The target is a tail fiber assembly protein from Yersiniaceae, possibly a single domain of it. The site is a largely helical surface, flanked by strand and loop residues, and the binder is a nanobody.

Target sequence: MYQRALAGDYGVVSVCPDDGNYYEWDCSGWVLARTHAELEQEADEYKKANLLTLAAEAIAPLQDAVDLAIATDSEKELITAWKKYRVLLMKIDIAQSPDIIWPVVPE

Starting nanobody: QVQLQESGGGLVQAGGSLRLSCAVSGINEIILFWYWYRQAPGKQRELVAIIPYFRSALYADSAKGRFTISRDNTKNTVYLQMDNLKPEDTAVYYCNAFGPRGDYWGQGTQVTVSS

In silico complex, binder last:
């Protein structure tokens, strides 16, 4: 909670709005910095990026095993599951945050 | 069955500190993301912080510079260090874990900051 006395009016009190959004003081008043929706969308973008990285790291050694014709049946099934998962992640529309349905991570 | 239990909440004066912990039991998978959320009475639940398994934490604007999320992967525990607490931080704090087999929520711990 920030207060500022204006020149010539020392009794004036400016109070940050309490509506669940984030505000900054810009020397003249409270200005909306970020909505709840924007913060939630940033968090979901971060999650999507991290899961895409996880998928790439999981696929690389499995792809090597397939390329060398030494993949087990289990590894072939797993690479297919990870590739499908990555496609589903890429199709996620972040604009639907926070109502995103995250695909199940392969195991 | 996977269960999450928050602890470390309580009553503290403004300017004080609290350290929240959330421990998971019944899990035998890696937790990919830990989250802390909070919800004050009559308000929307809001994200406080997120920490991936091997990546940097992300913080809400209200938490930056005052709160620190950390995780101990050997104990399957997440922490939230809350410093310079303000009455506006009064809320129920929830931990949330996301892993390959599911998305798990704790029951919440009350944090009350008096002026």
């Amino acid at each position: 909670m920030y207060q500022r006395a204006l020149a010539g009016d020392y009794g004036v009190v400016s109070v940050c709005p309490d509506d669940g959004n984030y505000y900054e003081w810009d020397c003249s008043g409270w200005v909306l910095a970020r909505t709840h929706a924007e913060l939630e969308q940033e968090a979901d973008e971060y999650k999507k990026a991290n899961l895409l990285t996880l998928a790439a790291e999981a696929i690389a050694p499995l792809q090597d095993a397939v390329d060398l014709a030494i993949a087990t049946d289990s590894e072939k099934e797993l690479i297919t599951a990870w590739k499908k998962y990555r496609v589903l992640l890429m199709k996620i529309d972040i604009a639907q945050s926070p109502d995103i349905i995250w695909p199940v991570v392969p195991e | 069955q996977v269960q999450l239990q928050e602890s470390g909440g309580g009553l503290v004066q403004a300017g004080g500190s609290l350290r929240l912990s959330c421990a998971v039991s019944g899990i035998n998978e890696i937790i990919l993301f830990w989250y802390w959320y909070r919800q004050a009475p009559g308000k929307q639940r809001e994200l406080v912080a997120i920490i991936p398994y091997f990546r940097s934490a992300l913080y809400a604007d209200s938490a930056k510079g005052r709160f620190t999320i950390s995780r101990d992967n050997t104990k399957n525990t997440v922490y939230l260090q809350m410093d310079n607490l303000k009455p506006e931080d009064t809320a129920v704090y929830y931990c949330n874990a996301f892993g390959p087999r599911g998305d798990y929520w704790g029951q919440g711990t009350q944090v009350t900051v008096s002026s």

Numbering is sequential along each chain and follows no antibody scheme. All structures, and all verdicts on binding, are computed rather than measured. Each mutant is built on the current lead, initially the starting nanobody, and compared with it.

## Mutant 1: Arg101Tyr

In short, the prediction for Arg101Tyr is much worse. In CDR3, Arg101 forms a salt bridge with target Glu107. Neutral tyrosine cannot replace that charge pairing, which may be why no reliable pose emerges.

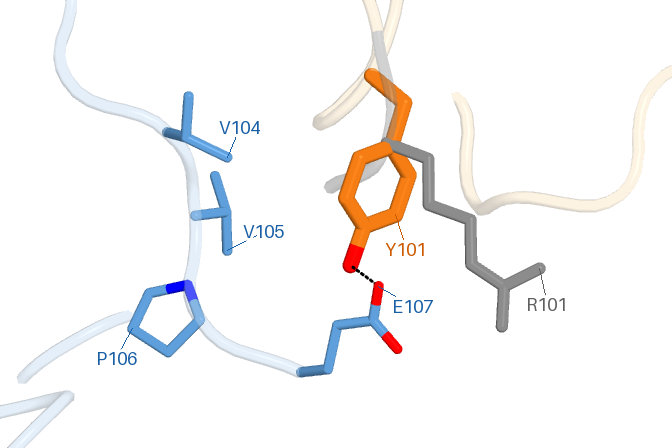
Arg101Tyr near target Val104, Val105, Pro106 and Glu107, with the old side chain gray, the new one orange and target residues blue. Each close-up shows one of several predicted models, with close polar atoms joined by dashes; the discussion ignores those that don't recur across predictions.

## Mutant 2: Phe54Lys

For Phe54Lys, we'd expect stronger binding than the current lead's. Neither side chain holds a steady target contact from this CDR2 position, though neighboring Arg55 now packs against target Asn50. The benefit may be indirect, perhaps from replacing an unused hydrophobic ring. The swap is kept.

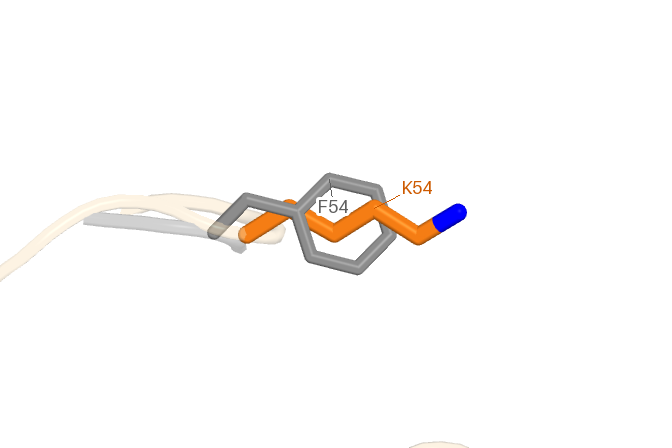
Phe54Lys, with no target residue close enough to draw.

## Mutant 3: Ala57Gly/Leu58Ile

Ala57Gly/Leu58Ile brings a large predicted loss of affinity. In the lead's CDR2, Ala57 grazes target Tyr46, while Leu58 rests against Glu42, Ala43 and Tyr46. The mutant has no dependable pose. Glycine could loosen the backbone, or isoleucine's branching could spoil the fit; their effects cannot be separated.

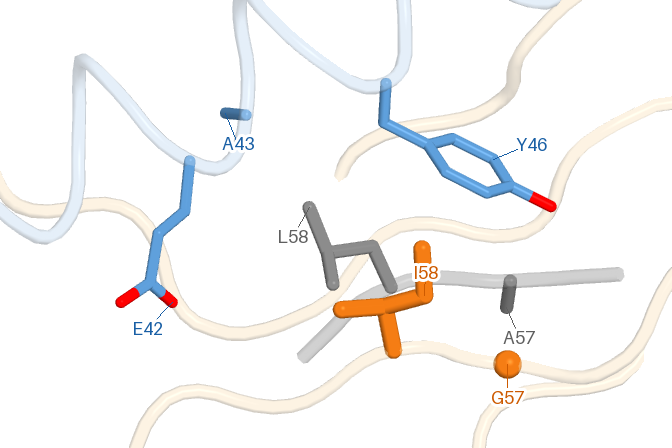
Ala57Gly/Leu58Ile beside target Glu42, Ala43 and Tyr46.

## Mutant 4: Arg55Gly

The computed verdict on Arg55Gly is better. CDR2 gives up arginine's packing on target Asn50 and Thr53 and its salt bridge to Glu57; glycine only brushes Tyr46. Elsewhere, binder Leu47 gains packing on target Leu39, and Lys54 and Tyr59 gain backbone hydrogen bonds to Asn50 and Arg34, respectively, while Lys43 loses its salt bridge to target Asp18. A more flexible loop may let the nanobody settle differently. This becomes the current lead.

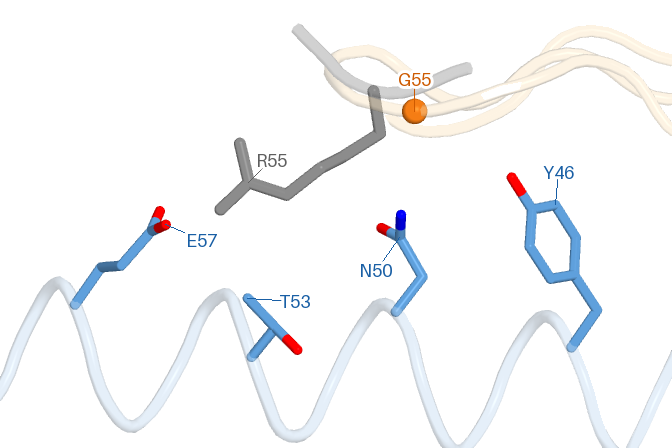
Arg55Gly with target Tyr46, Asn50, Thr53 and Glu57.

## Mutant 5: Phe33Lys

Phe33Lys is expected to bind far more weakly than the current lead. The CDR1 ring lies against target Lys47, Asn50 and Leu51. Lysine removes that broad surface and would bring a positive charge near Lys47, plausibly explaining why no convincing pose is found.

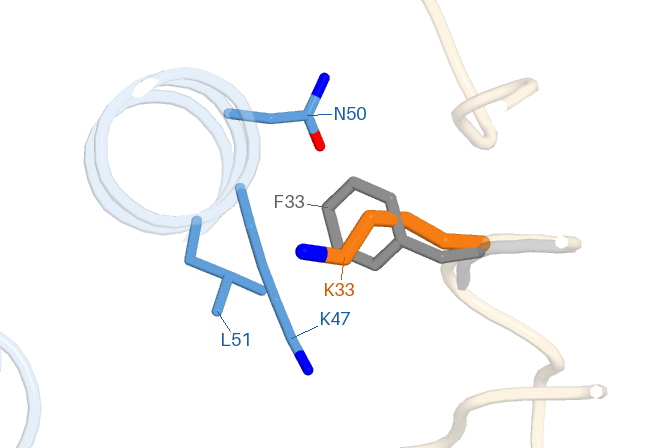
Phe33Lys overlaid on the lead's pose, beside target Lys47, Asn50 and Leu51.

## Mutant 6: Tyr35Arg

With Tyr35Arg, predicted affinity drops sharply. Tyr35 in CDR1 makes only light contact with target Lys47, yet the mutant cannot be placed reliably. Arginine might repel that lysine or disturb the nanobody's own packing.

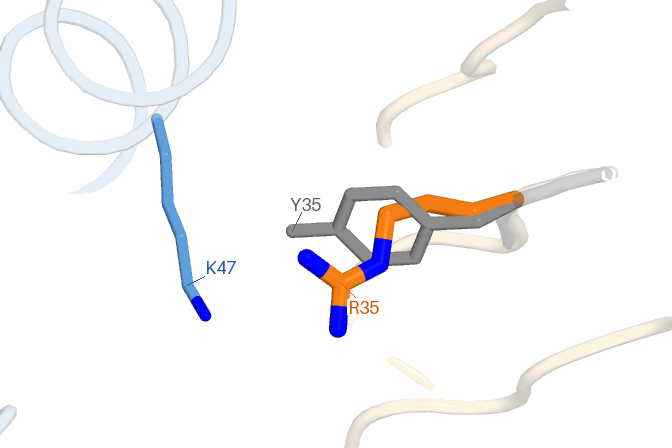
Tyr35Arg superimposed on the lead's pose, next to target Lys47.

## Mutant 7: Ala57Pro/Phe98Trp

In a word, the prediction for Ala57Pro/Phe98Trp is better. Proline skims target Tyr46, as alanine did. In CDR3, Phe98 packs on target Lys47 and Val105, and the larger tryptophan also reaches Leu51 and Trp102. The backbone hydrogen bonds from binder Lys54 and Tyr59 disappear, as does packing between binder Glu46 and target His36. Wider hydrophobic coverage or a stiffer CDR2 could help, but neither swap is tested alone. Both carry forward.

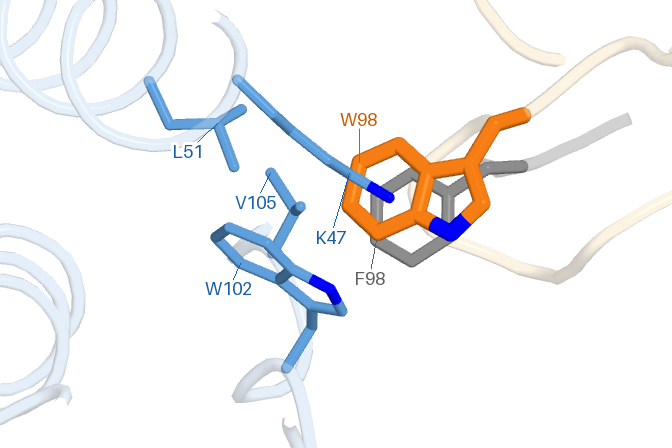
Phe98Trp among target Lys47, Leu51, Trp102 and Val105.

## Mutant 8: Leu32Thr

For Leu32Thr, we'd expect binding on par with the current lead's. Leucine's packing from CDR1 on target Leu54 and Val105 gives way to glancing contacts with these and Leu51. Binder Glu29 also approaches the like-charged target Glu107. Close packing here seems dispensable, but the lead stays unchanged.

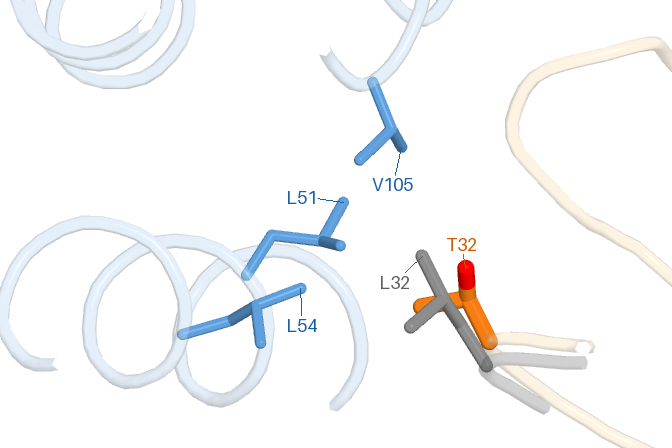
Leu32Thr near target Leu51, Leu54 and Val105.

## Mutant 9: Tyr35Phe/Arg101Ile

Tyr35Phe/Arg101Ile gives a steep fall in predicted affinity. Neither new residue holds a steady target contact: position 35 loses its light touch on Lys47, and position 101 its packing and salt bridge with Glu107. Binder Pro100 also leaves Glu107. Losing the arginine's charge would fit the Arg101Tyr result, although the missing tyrosine hydroxyl may contribute.

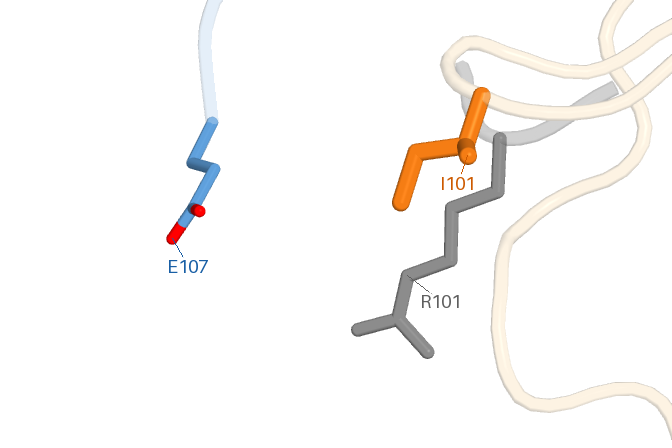
Arg101Ile beside target Glu107.

## Mutant 10: Phe33Val

The computed outlook for Phe33Val is much worse. Phenylalanine's packing on target Lys47, Asn50 and Leu51 gives way to an uncertain pose. Valine is hydrophobic but short, so together with Phe33Lys this suggests that the ring's size and shape matter.

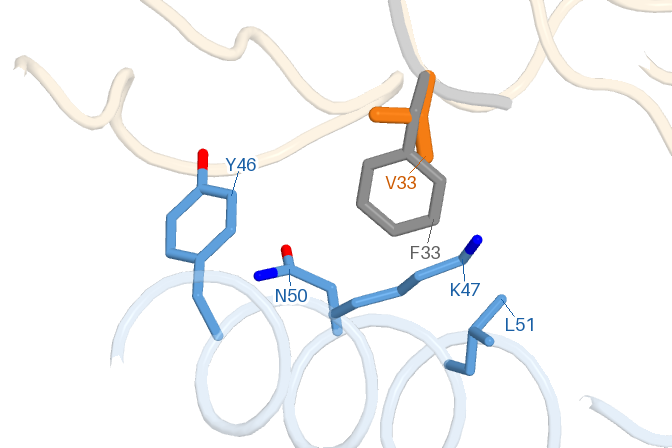
Phe33Val placed on the lead's pose, with target Tyr46, Lys47, Asn50 and Leu51.

## Mutant 11: Pro52Glu

We'd expect Pro52Glu to bind far less tightly than the current lead. Pro52 in CDR2 sits against target Tyr46 and Asn50. The mutant docks differently, with glutamate forming a salt bridge to target Lys83. A longer, charged side chain probably fits the original spot poorly.

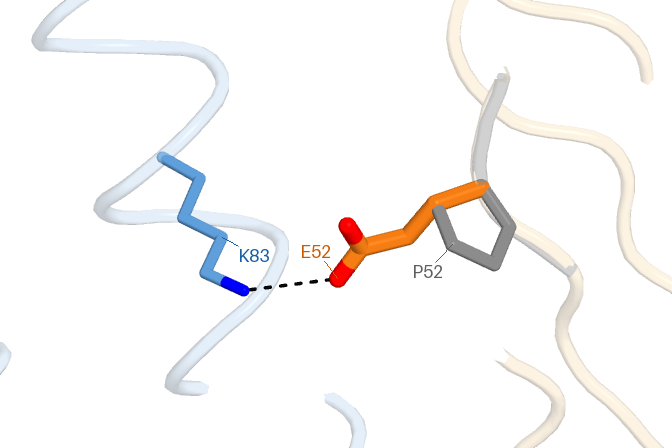
Pro52Glu and target Lys83, with the earlier binder laid onto the new pose.

## Mutant 12: Pro52Asn

Pro52Asn yields a predicted affinity gain. Asparagine retains proline's packing on target Tyr46 and Asn50, adding a backbone hydrogen bond with Tyr46 and a hydrogen bond to Asn50. Binder Phe33 now also meets Tyr46, while Tyr53 packs on target Leu54 and hydrogen-bonds to Glu57. A short, neutral amide appears to supply polar partners without crowding. This is the new lead.

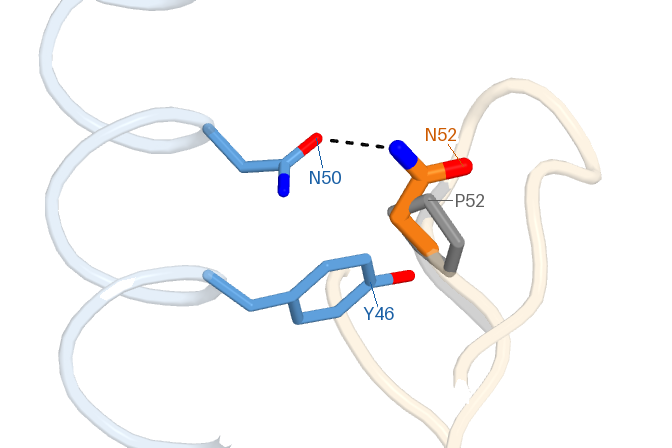
Pro52Asn beside target Tyr46 and Asn50.

## Mutant 13: Ile50Lys

Put briefly, Ile50Lys is predicted to be much worse. Ile50 in CDR2 packs against target Ala43 and Tyr46, and the lysine version has no trustworthy pose. Burying a charge against this nonpolar patch is likely to be costly.

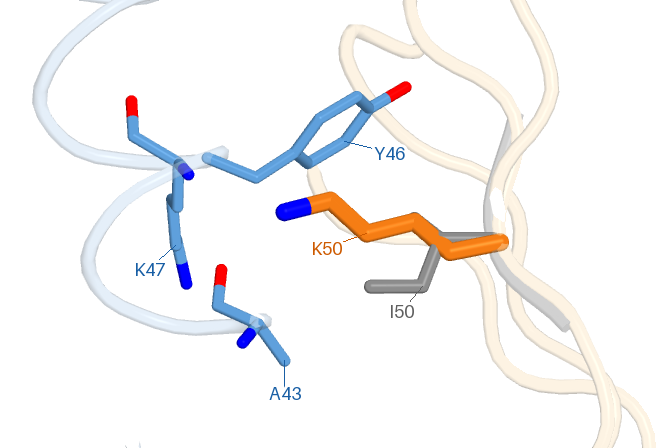
Ile50Lys overlaid on the lead's pose, near target Ala43, Tyr46 and Lys47.

## Mutant 14: Leu32Phe/Leu58Arg

For Leu32Phe/Leu58Arg, expected binding is far below the current lead's. Leu32 contacts target Leu54 and Val105, and Leu58 contacts Glu42, Ala43 and Tyr46; the mutant finds no reliable pose. Arginine might pair with Glu42 in principle, but it sacrifices a nonpolar side chain, and phenylalanine may crowd its neighbors. Either could be responsible.

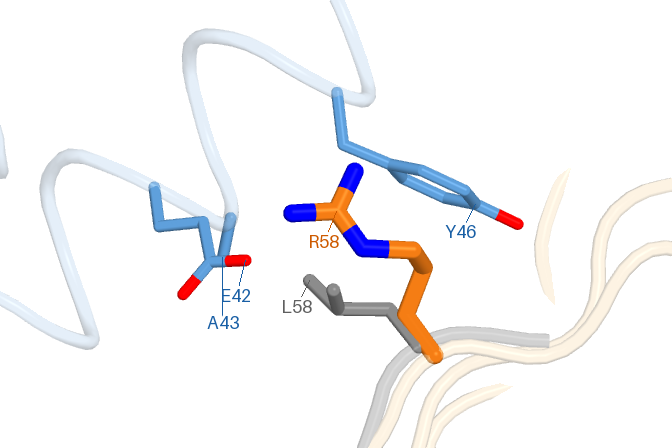
Leu58Arg set onto the lead's pose, beside target Glu42, Ala43 and Tyr46.

## Mutant 15: Pro100Tyr

Pro100Tyr leaves predicted affinity about level. In CDR3, proline packs on target Val105 and Glu107, whereas tyrosine keeps only Val105, and binder Glu29 moves near the like-charged Glu107. The ring seems tolerated without adding anything useful, so the lead retains proline.

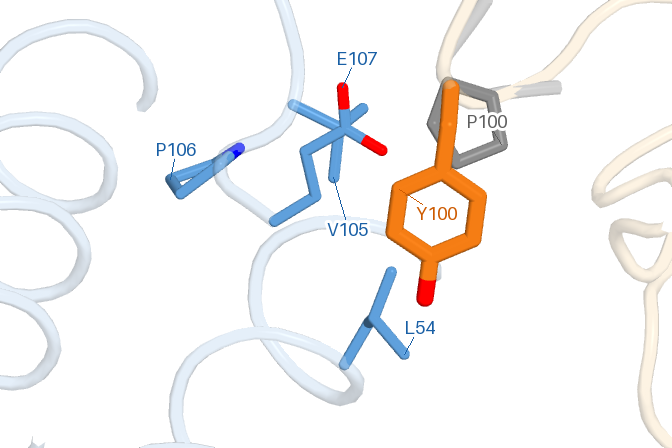
Pro100Tyr with target Leu54, Val105, Pro106 and Glu107.

## Mutant 16: Asn52Gln

The computed verdict on Asn52Gln is much worse. Glutamine keeps asparagine's packing and hydrogen bonds with target Tyr46 and Asn50, so local contacts do not explain it. Elsewhere, binder Tyr53 leaves target Leu54, Glu46 loses its hydrogen bond to target Tyr22, and Lys43 loses its salt bridge to Asp18, which the lead had regained. The extra methylene may shift the whole nanobody.

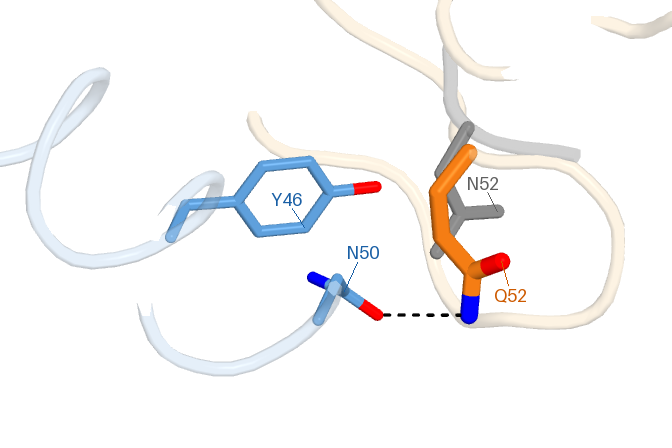
Asn52Gln next to target Tyr46 and Asn50.

## Mutant 17: Pro100Val

Pro100Val is expected to bind about as well as the current lead. Valine packs on target Val105 and Glu107 just as proline does, though binder Asp61 loses its packing on target Tyr22. Proline's rigidity seems unnecessary here. The lead is unchanged.

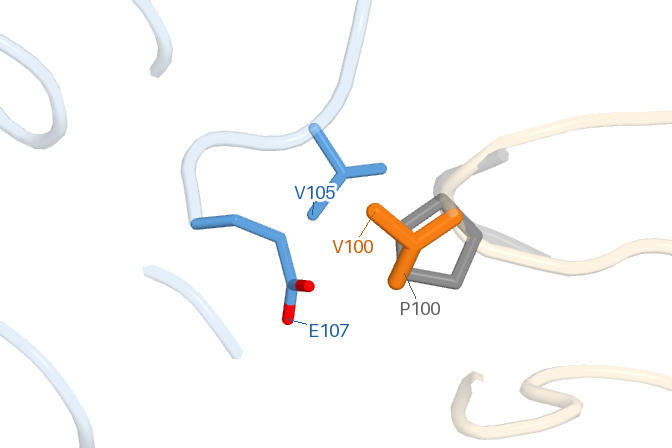
Pro100Val against target Val105 and Glu107.

## Mutant 18: Phe33Trp/Pro100Trp

Phe33Trp/Pro100Trp carries a large predicted affinity loss. In the lead, Phe33 nestles among target Tyr46, Lys47, Asn50 and Leu51, and Pro100 meets Val105 and Glu107. The mutant's pose is unresolved. Since position 100 tolerates tyrosine and valine, crowding at 33 is the likelier cause, though this is not isolated.

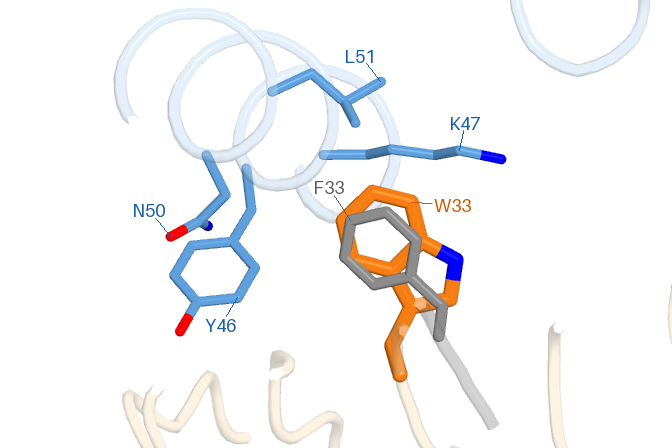
Phe33Trp superimposed on the lead's pose, among target Tyr46, Lys47, Asn50 and Leu51.

## Mutant 19: Leu58Phe

In a word, the prediction for Leu58Phe is neutral. Phenylalanine preserves leucine's contacts with target Glu42, Ala43 and Tyr46 and extends to Leu39, which binder Leu47 no longer packs against. Binder Tyr35 gains a hydrogen bond to target Lys47. The changes may roughly cancel, and the swap is not adopted.

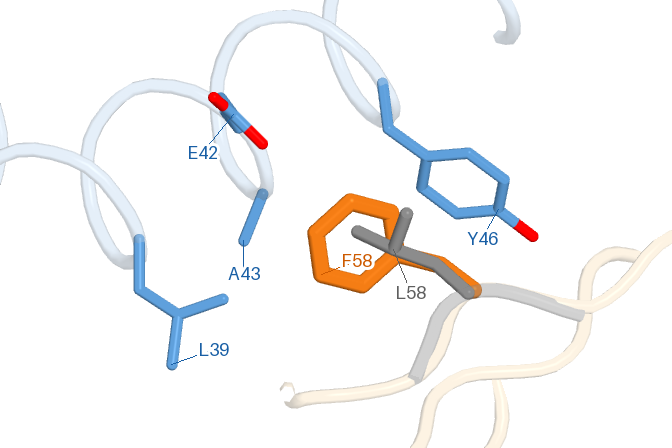
Leu58Phe with target Leu39, Glu42, Ala43 and Tyr46.

## The final design

The best design is mutant 12, carrying Pro52Asn/Phe54Lys/Arg55Gly/Ala57Pro/Phe98Trp. It is predicted to bind far better than the starting nanobody, with a confidently modelled interface.

Final sequence: QVQLQESGGGLVQAGGSLRLSCAVSGINEIILFWYWYRQAPGKQRELVAIINYKGSPLYADSAKGRFTISRDNTKNTVYLQMDNLKPEDTAVYYCNAWGPRGDYWGQGTQVTVSS

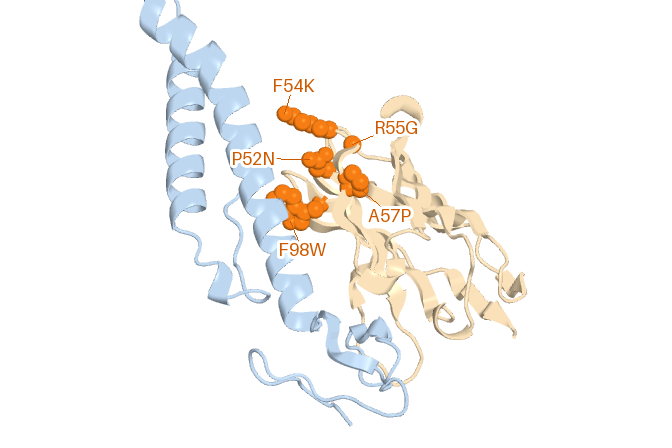
The final complex, with the target pale blue, the binder pale orange and side chains that differ from the start as orange spheres.

## What this target wants

The predictions favor nonpolar packing along the target helix around Tyr46, Lys47 and Leu51: phenylalanine at binder position 33, isoleucine at 50, and leucine or phenylalanine at 58. Tryptophan at 98, introduced alongside Pro57, links this patch to target Val105. Among the residues tried at 52, asparagine is preferred, hydrogen-bonding to target Tyr46 and Asn50. Glycine beats arginine at 55, and lysine beats phenylalanine at 54.

Polar contacts line the edges. Binder Arg101 pairs with target Glu107, and in the final model Tyr53 and Lys54 engage target Glu57. From the framework, Lys43 reaches target Asp18, Glu46 reaches Tyr22 and Asp61 reaches Arg34, though these are untested by swaps. Position 32 accepts threonine, and 100 accepts valine or tyrosine, without predicted gain.

The models argue against positive charge at 33, 35 or 50, a small side chain at 33, glutamate or glutamine at 52, and giving up the arginine at 101.